# Fitting a nanobody to an AraC/XylS-type helix-turn-helix protein

An arginine on one of the target's helices marks this site, forming salt bridges with aspartates from two different loops of the starting nanobody. The target is an HTH araC/xylS-type domain-containing protein from an unclassified Sphingobacterium.

Target sequence: MEIAYNSVKLSAHGVLSRYLTMLLQILGRQIVVDHVAAKQEEDDDKIRSFESLVDSHYAQQRYPSFYAEQLNISINYLNRICRKNRSTSCGTIIRGRILLESERLLYHTFKTVKEIAFELGFENVPYFSTFFKANKGMSPEEFRKNC

Starting nanobody: QVQLVESGGGLVQPGGSLRLSCAASGSYTLSDLMGWYRQAPGKQRELVAHIFSGGITGYADSVKGRFTISRDNAKNTVYLQMNSLKPEDTAVYYCNEADPERVGGRPQWIPNDDSWGQGTQVTVSS

The predicted pose of the binder on its target:
């Protein structure tokens, strides 16, 4: 009886110890999952802040370094979160915003190519035309004709 | 993570030609600006050519007139035609993204450090 009681008592302590170990393992897995989710949320916030900064500054700031400085992160980290969350580089996002506005102005207004170039912060028309051709495969004048 | 696979390297005599290919695997789409880099033993990796999605290209002075970069967006592939090869062109060649940046007022080209492939060896022996 005492041996049986001791066997039950040791068995109960062994079962309790295994439950404790299992609970700690489950808690540990949940903590890892929560850190991954928090990291993804932080990256989502940074990419949205980047896109907001681009919306505000694309006509004056074409290079990733400005945006990385404003976000207090490296260019490499900014590119990493852009590629992870938007499947493209931060430089491509910046150029894409400028290009989108170029297309809107060419399609929706009677502004000259010169007026559009300077509104978008290009130093001269040749730089704007080269940028536009590099991304669209045709000149701004050709693009407007084909609208 | 992007998987870029370079191919087409080999051993050639001076004055010979090679055509390198770079294919992006899986669902990855090439960036709007891609480039070919090379790295000779003991030297830093350098950009030798770049190409925009619209087809505009640029070249390092050391290869201008001898190398031609092209891309096929439908095949998700970038090419480098190398003609008139010289011993100093001996290197491992890599493709990657090539984003322009200004660091300290100097132009630089920023690759995707998470996308480097194995590269393809080009050896030009006399």
């Amino acid at each position: 009886m005492e041996i049986a009681y001791n066997s039950v008592k040791l068995s109960a302590h062994g079962v309790l110890s295994r439950y404790l170990t299992m609970l700690l393992q489950i808690l540990g897995r949940q903590i890892v999952v929560d850190h991954v989710a928090a990291k993804q949320e932080e990256d989502d916030d940074k990419i949205r802040s980047f896109e907001s900064l681009v919306d505000s500054h694309y006509a004056q700031q074409r290079y990733p370094s400005f945006y990385a400085e404003q976000l207090n992160i490296s260019i490499n980290y900014l590119n990493r979160i852009c590629r992870k969350n938007r499947s493209t580089s931060c430089g491509t996002i910046i150029r894409g915003r400028i290009l989108l506005e170029s297309e809107r102005l060419l399609y929706h207004t009677f502004k000259t190519v010169k007026e559009i170039a300077f509104e978008l912060g290009f130093e001269n028309v040749p730089y704007f035309s080269t940028f536009f051709k590099a991304n669209k495969g045709m000149s701004p004048e050709e693009f407007r004709k084909n609208c | 993570q992007v998987q870029l696979v370079e191919s087409g390297g080999g051993l050639v005599q001076p004055g010979g030609s090679l055509r390198l290919s770079c294919a992006a695997s899986g669902s990855y789409t090439l960036s709007d600006l891609m480039g070919w880099y090379r790295q000779a033993p003991g030297k830093q990796r350098e950009l030798v050519a770049h190409i925009f999605s619209g087809g505009i290209t640029g070249y390092a002075d050391s290869v201008k007139g001898r190398f031609t970069i092209s891309r096929d967006n439908a095949k998700n592939t970038v090419y480098l035609q190398m003609n008139s090869l010289k011993p100093e062109d001996t290197a491992v060649y890599y493709c990657n993204e090539a984003d322009p940046e200004r660091v300290g007022g100097r132009p630089q080209w920023i690759p995707n450090d998470d996308s480097w492939g194995q590269g393809t060896q080009v050896t030009v022996s006399s």

All structures here, and all calls on whether a replacement strengthens, weakens or maintains binding, are computed rather than measured. Numbering runs sequentially along each chain, with no antibody scheme.

The arginine is target Arg95, and its binder partners are Asp32 in CDR1 and Asp99 in CDR3. CDR3 also reaches target Tyr63, Ser65, Arg80 and Arg83, while CDR2 lies against target Ala134. Each round modifies the best design so far.

## CDR2 and the helix carrying target Ala134

Round 1 makes Phe52Trp in CDR2, and incorporating it is predicted to leave affinity about the same. Phenylalanine rests against target Ala134, whereas the larger indole also reaches Arg95 and Asn135, and binder Ile56 picks up target Lys133. The extra contacts bring no clear advantage, so the starting design stays.

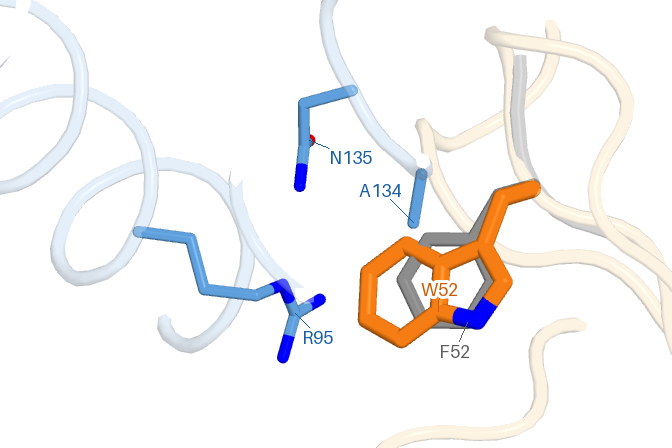
Phe52Trp, with the old side chain in gray, the new one in orange, and target Arg95, Ala134 and Asn135 in blue. Dashes in these pictures mark polar contacts in a single prediction; the text counts only contacts that most of the models share.

Round 2 tries Ile56Leu in the same loop, and for binding to the target it is predicted to be neutral. Both isomers lean on target Ala134, which suggests that the position of the branch matters little. Isoleucine is retained.

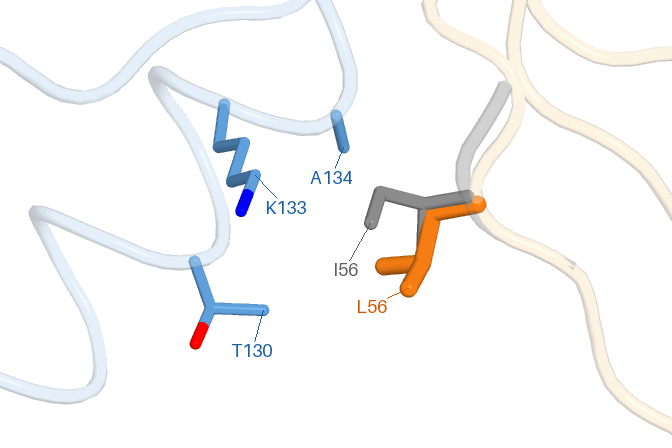
Ile56Leu beside target Thr130, Lys133 and Ala134.

Round 3 combines Phe52Leu with Ile56Ser, and the modelled variant looks like a far worse binder than the best design so far. Both original side chains contact target Ala134, but the variant cannot be placed reliably on the target. Lost hydrophobic surface is a plausible cause, though this pair alone cannot show which replacement matters.

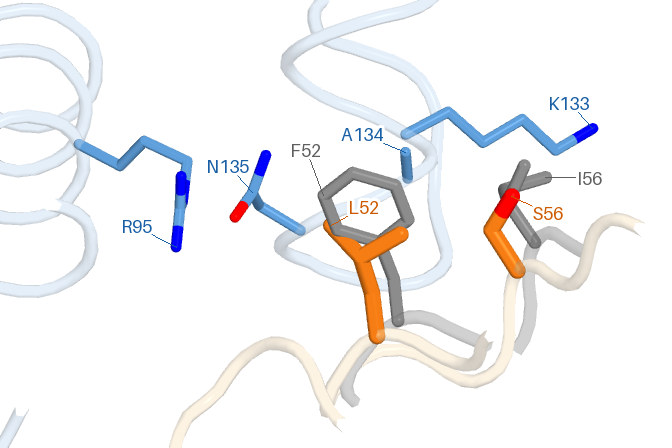
Phe52Leu and Ile56Ser with target Arg95, Lys133, Ala134 and Asn135.

Round 4 incorporates Phe52Leu alone, which is expected to reduce affinity sharply. Where the ring sits against target Ala134, leucine only grazes Ala134 and Asn135. A branched aliphatic group seems a poor substitute for a flat aromatic face, and this could be enough to account for round 3. Neither variant is kept.

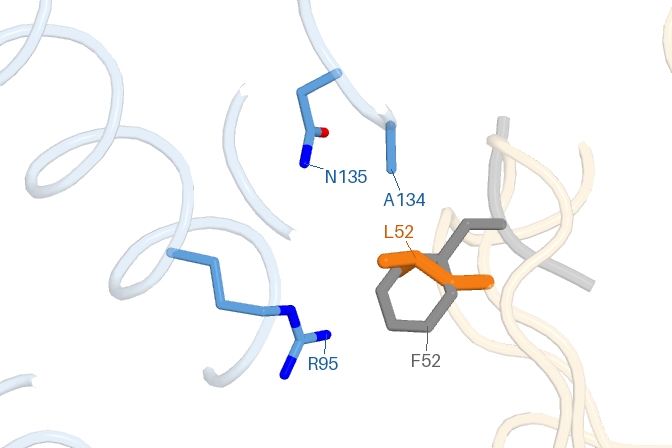
Phe52Leu facing target Arg95, Ala134 and Asn135.

## The loops around target Arg95 and Tyr63

Round 5 pairs Asp32Tyr in CDR1 with Phe52Met, a combination predicted to be highly detrimental to binding. No dependable binding geometry emerges. Binder Asp32 normally hydrogen-bonds to target Thr92 and pairs with Arg95, and tyrosine lacks the charge for that salt bridge. Methionine also removes the ring beside target Ala134, so the blame cannot be divided. Both are dropped.

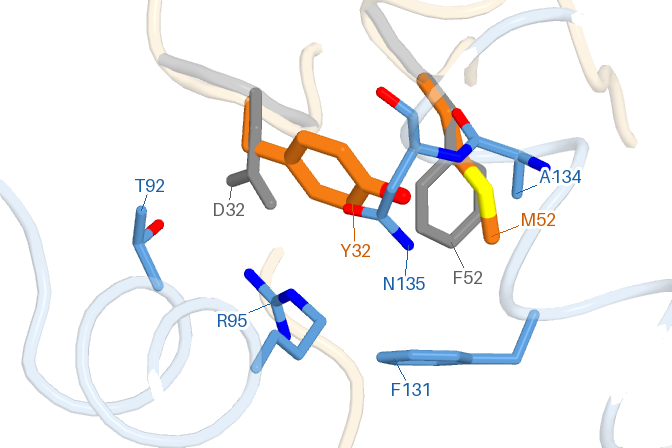
Asp32Tyr and Phe52Met laid onto the earlier design's pose, with target Thr92, Arg95, Phe131, Ala134 and Asn135.

Round 6 joins Phe52Val to Pro100Val in CDR3, and the computed variant looks like a much weaker binder than the best design so far. Val52 still meets target Ala134, and Val100 settles against target Tyr63, which proline only brushes. Binder Leu33 and Ile110 gain contacts with target Arg95 and Ile75, respectively, while binder Asp99 shifts its hydrogen bond from target Ser89 to the Gly91 backbone.

These contacts do not explain the drop. Losing the aromatic ring, the rigidity of proline or both might, and the pair is discarded.

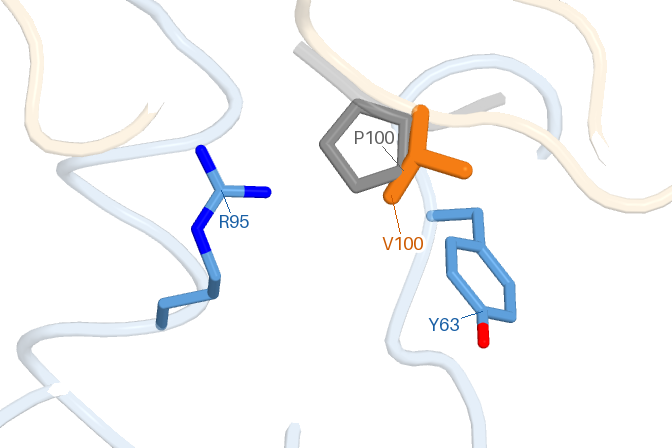
Pro100Val near target Tyr63 and Arg95.

Round 7 incorporates Glu101Trp in CDR3, which is predicted to cut affinity severely. The glutamate lies against target Tyr63 and Ser65, hydrogen-bonding to both the backbone and the side chain of the serine. With tryptophan, the nanobody's placement becomes uncertain. A bulky indole probably cannot stand in for a carboxylate that accepts those bonds, and the starting design remains the reference.

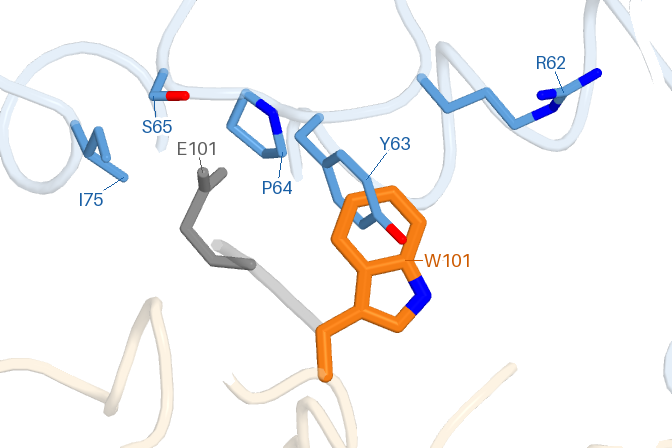
Glu101Trp overlaid on the earlier design's pose, among target Arg62, Tyr63, Pro64, Ser65 and Ile75.

## The edges of CDR2 and CDR3

Round 8 makes Ile56Gly, and for binding to the target it is predicted to be beneficial. Glycine keeps only a trace of isoleucine's contact with target Ala134, while binder Leu33 comes against target Arg95. The gain may be indirect, with a smaller, more flexible residue letting the loops seat better. Gly56 is carried forward.

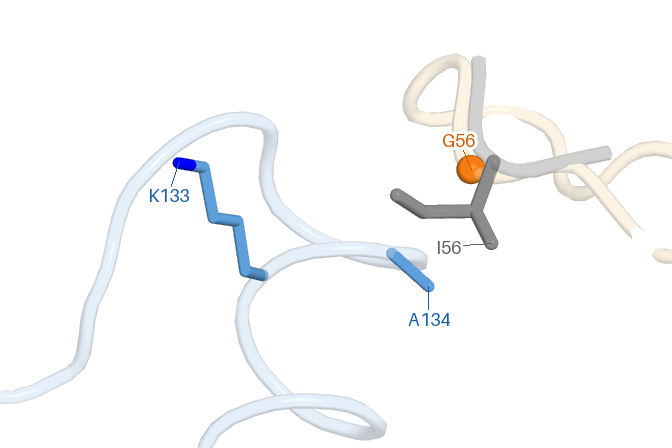
Ile56Gly next to target Lys133 and Ala134.

Round 9 introduces Pro107Glu in CDR3, and the modelled variant looks like a better binder than the best design so far. Proline has no consistent target contact, and glutamate just reaches target Tyr63. Over in CDR2, Gly55 gains a backbone-to-backbone hydrogen bond with target Ala134. So light a direct contact explains little, and a change in loop shape or added negative charge near a basic surface may contribute. Glu107 is kept.

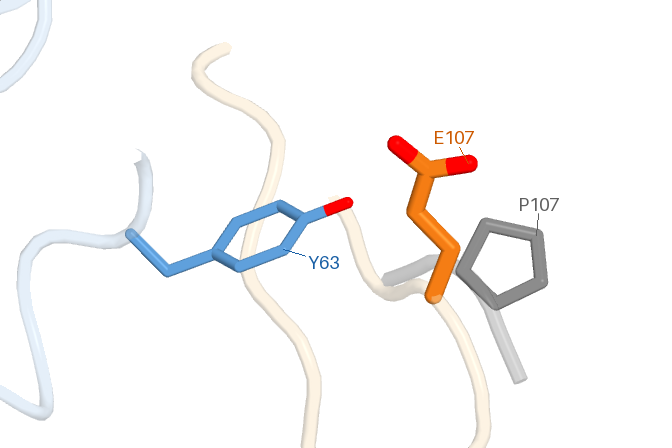
Pro107Glu with target Tyr63.

Round 10 incorporates Arg102Val in CDR3, which is not expected to alter affinity appreciably. Either side chain rests on target Tyr63, and binder Pro100 now does too. The positive charge appears dispensable, but with no clear gain, Arg102 stays.

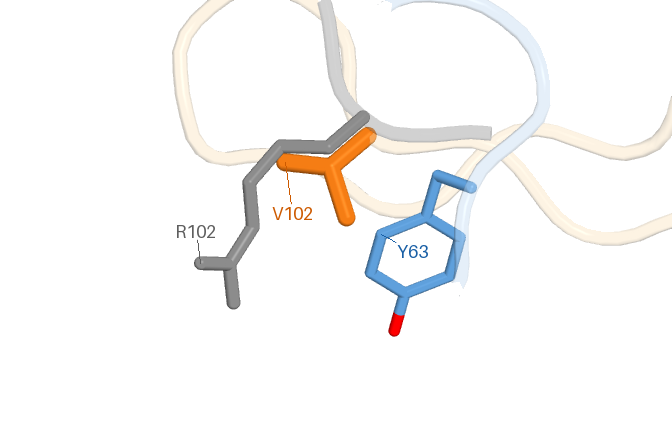
Arg102Val alongside target Tyr63.

Round 11 makes the reversion Gly56Ile, predicted to be detrimental to binding. Isoleucine restores fuller contact with target Ala134, but binder Gly55 loses its backbone hydrogen bond to that residue. Binder Leu33 also parts from target Arg95, and binder Phe52 from target Asn135. As in round 8, bulk here seems to cost more elsewhere than it earns locally, so glycine remains.

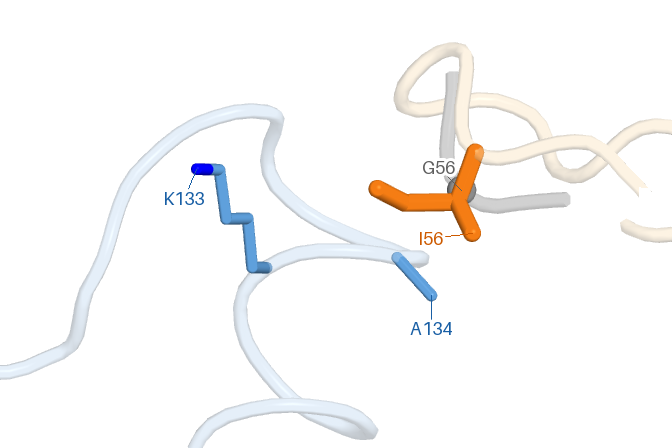
Gly56Ile beside target Lys133 and Ala134.

## The surface between target Arg95 and Asn135

Round 12 tries Asp99Glu in CDR3, and the computed variant looks like neither a better nor a worse binder than the best design so far. The longer acid keeps the salt bridge to target Arg95 and trades a hydrogen bond with Ser89 for contact with Pro64. Binder Glu101 also meets target Pro64, and the binder's Thr29 backbone bonds to target Arg83. Charge plausibly matters more than length here, and Asp99 is retained.

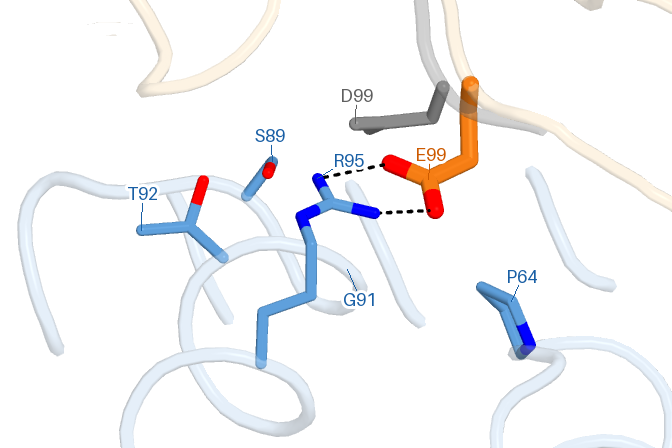
Asp99Glu among target Pro64, Ser89, Gly91, Thr92 and Arg95.

Round 13 incorporates Ser53Thr in CDR2, with essentially no predicted change in affinity. Both residues only skim target Ala134 and Asn135, so the added methyl apparently finds nothing useful to do. Serine stays.

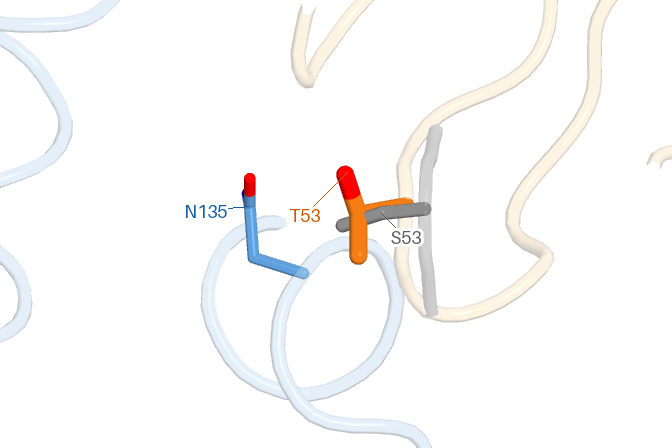
Ser53Thr near target Asn135.

Round 14 combines Phe52Trp with Ala98Leu in CDR3, and for binding to the target the pair is predicted to be beneficial. Tryptophan keeps phenylalanine's contacts with target Ala134 and Asn135 and adds Arg95 and Phe131. Leu98 lightly touches target Arg95, where alanine has no stable contact. Binder Val2 now meets target Arg83, and the binder's Thr29 backbone hydrogen-bonds to target Arg83 and the Ser87 backbone. In exchange, binder Leu33 leaves target Arg95, and binder Asp99 loses its bond to target Ser89.

A broad indole suits a surface with an arginine and an aromatic ring. However, Phe52Trp alone is neutral in the starting design and Ala98Leu is never tested alone, so neither can claim the credit. Both are carried forward.

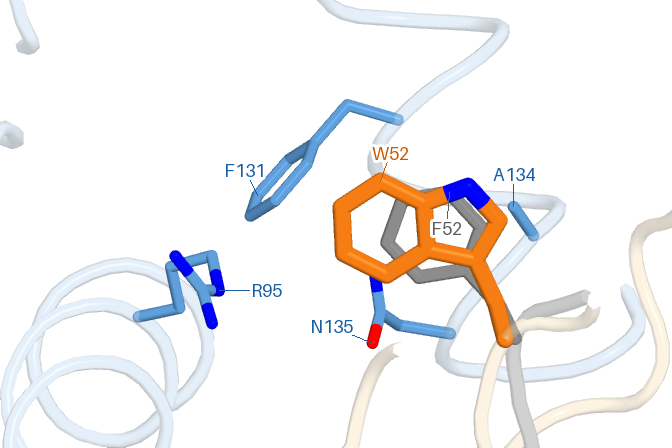
Phe52Trp with target Arg95, Phe131, Ala134 and Asn135.

Round 15 makes Trp52Gln, and the modelled variant looks like a far worse binder than the best design so far. Glutamine holds on to target Ala134 but gives up Arg95, Phe131 and Asn135. A slim polar chain presumably cannot cover this surface as a ring does, and Trp52 stays.

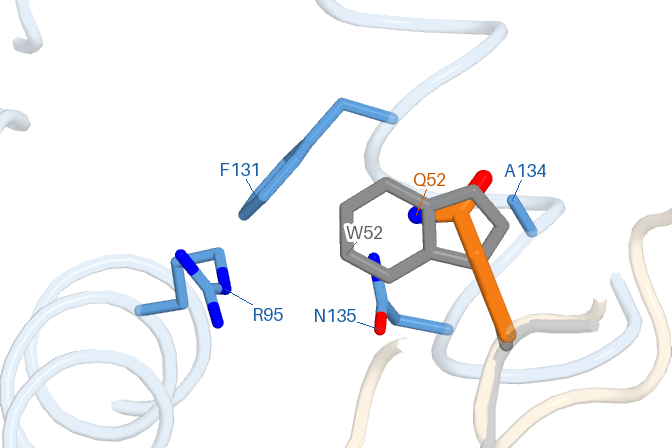
Trp52Gln facing target Arg95, Phe131, Ala134 and Asn135.

## The whole interface

The best design overall comes from round 14 and carries Phe52Trp, Ile56Gly, Ala98Leu and Pro107Glu. It is predicted to bind far better than the starting nanobody, and its interface is modelled with confidence.

Final nanobody: QVQLVESGGGLVQPGGSLRLSCAASGSYTLSDLMGWYRQAPGKQRELVAHIWSGGGTGYADSVKGRFTISRDNAKNTVYLQMNSLKPEDTAVYYCNELDPERVGGREQWIPNDDSWGQGTQVTVSS

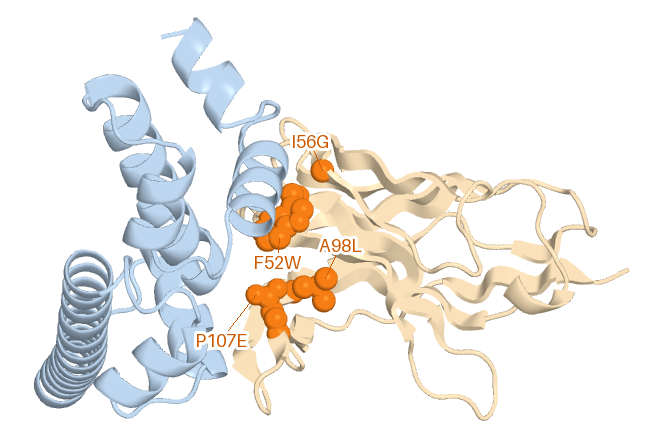
The final complex, with the target in pale blue, the binder in pale orange and side chains that differ from the start as orange spheres.

In CDR2, the predictions favor an aromatic residue at position 52, with tryptophan, accompanied by Leu98, spanning target Arg95, Phe131, Ala134 and Asn135. They also favor glycine at 56, in a loop whose backbone hydrogen-bonds to target Ala134.

Elsewhere, the favored binder is acidic. Its Asp32 and Asp99 pair with target Arg95, Glu101 bonds to target Ser65, and in the final model Glu107 bonds to target Tyr63 and Tyr127. Binder Glu97 and Asp114 pair with target Arg83 and Arg80, though neither is varied.

Thr53, Glu99 and Val102 are each tolerated in the binder. The predictions argue against a nonaromatic residue at 52, a bulky aliphatic one at 56 and tryptophan in place of Glu101. Giving up Asp32 also looks risky, although that evidence comes only from a double replacement.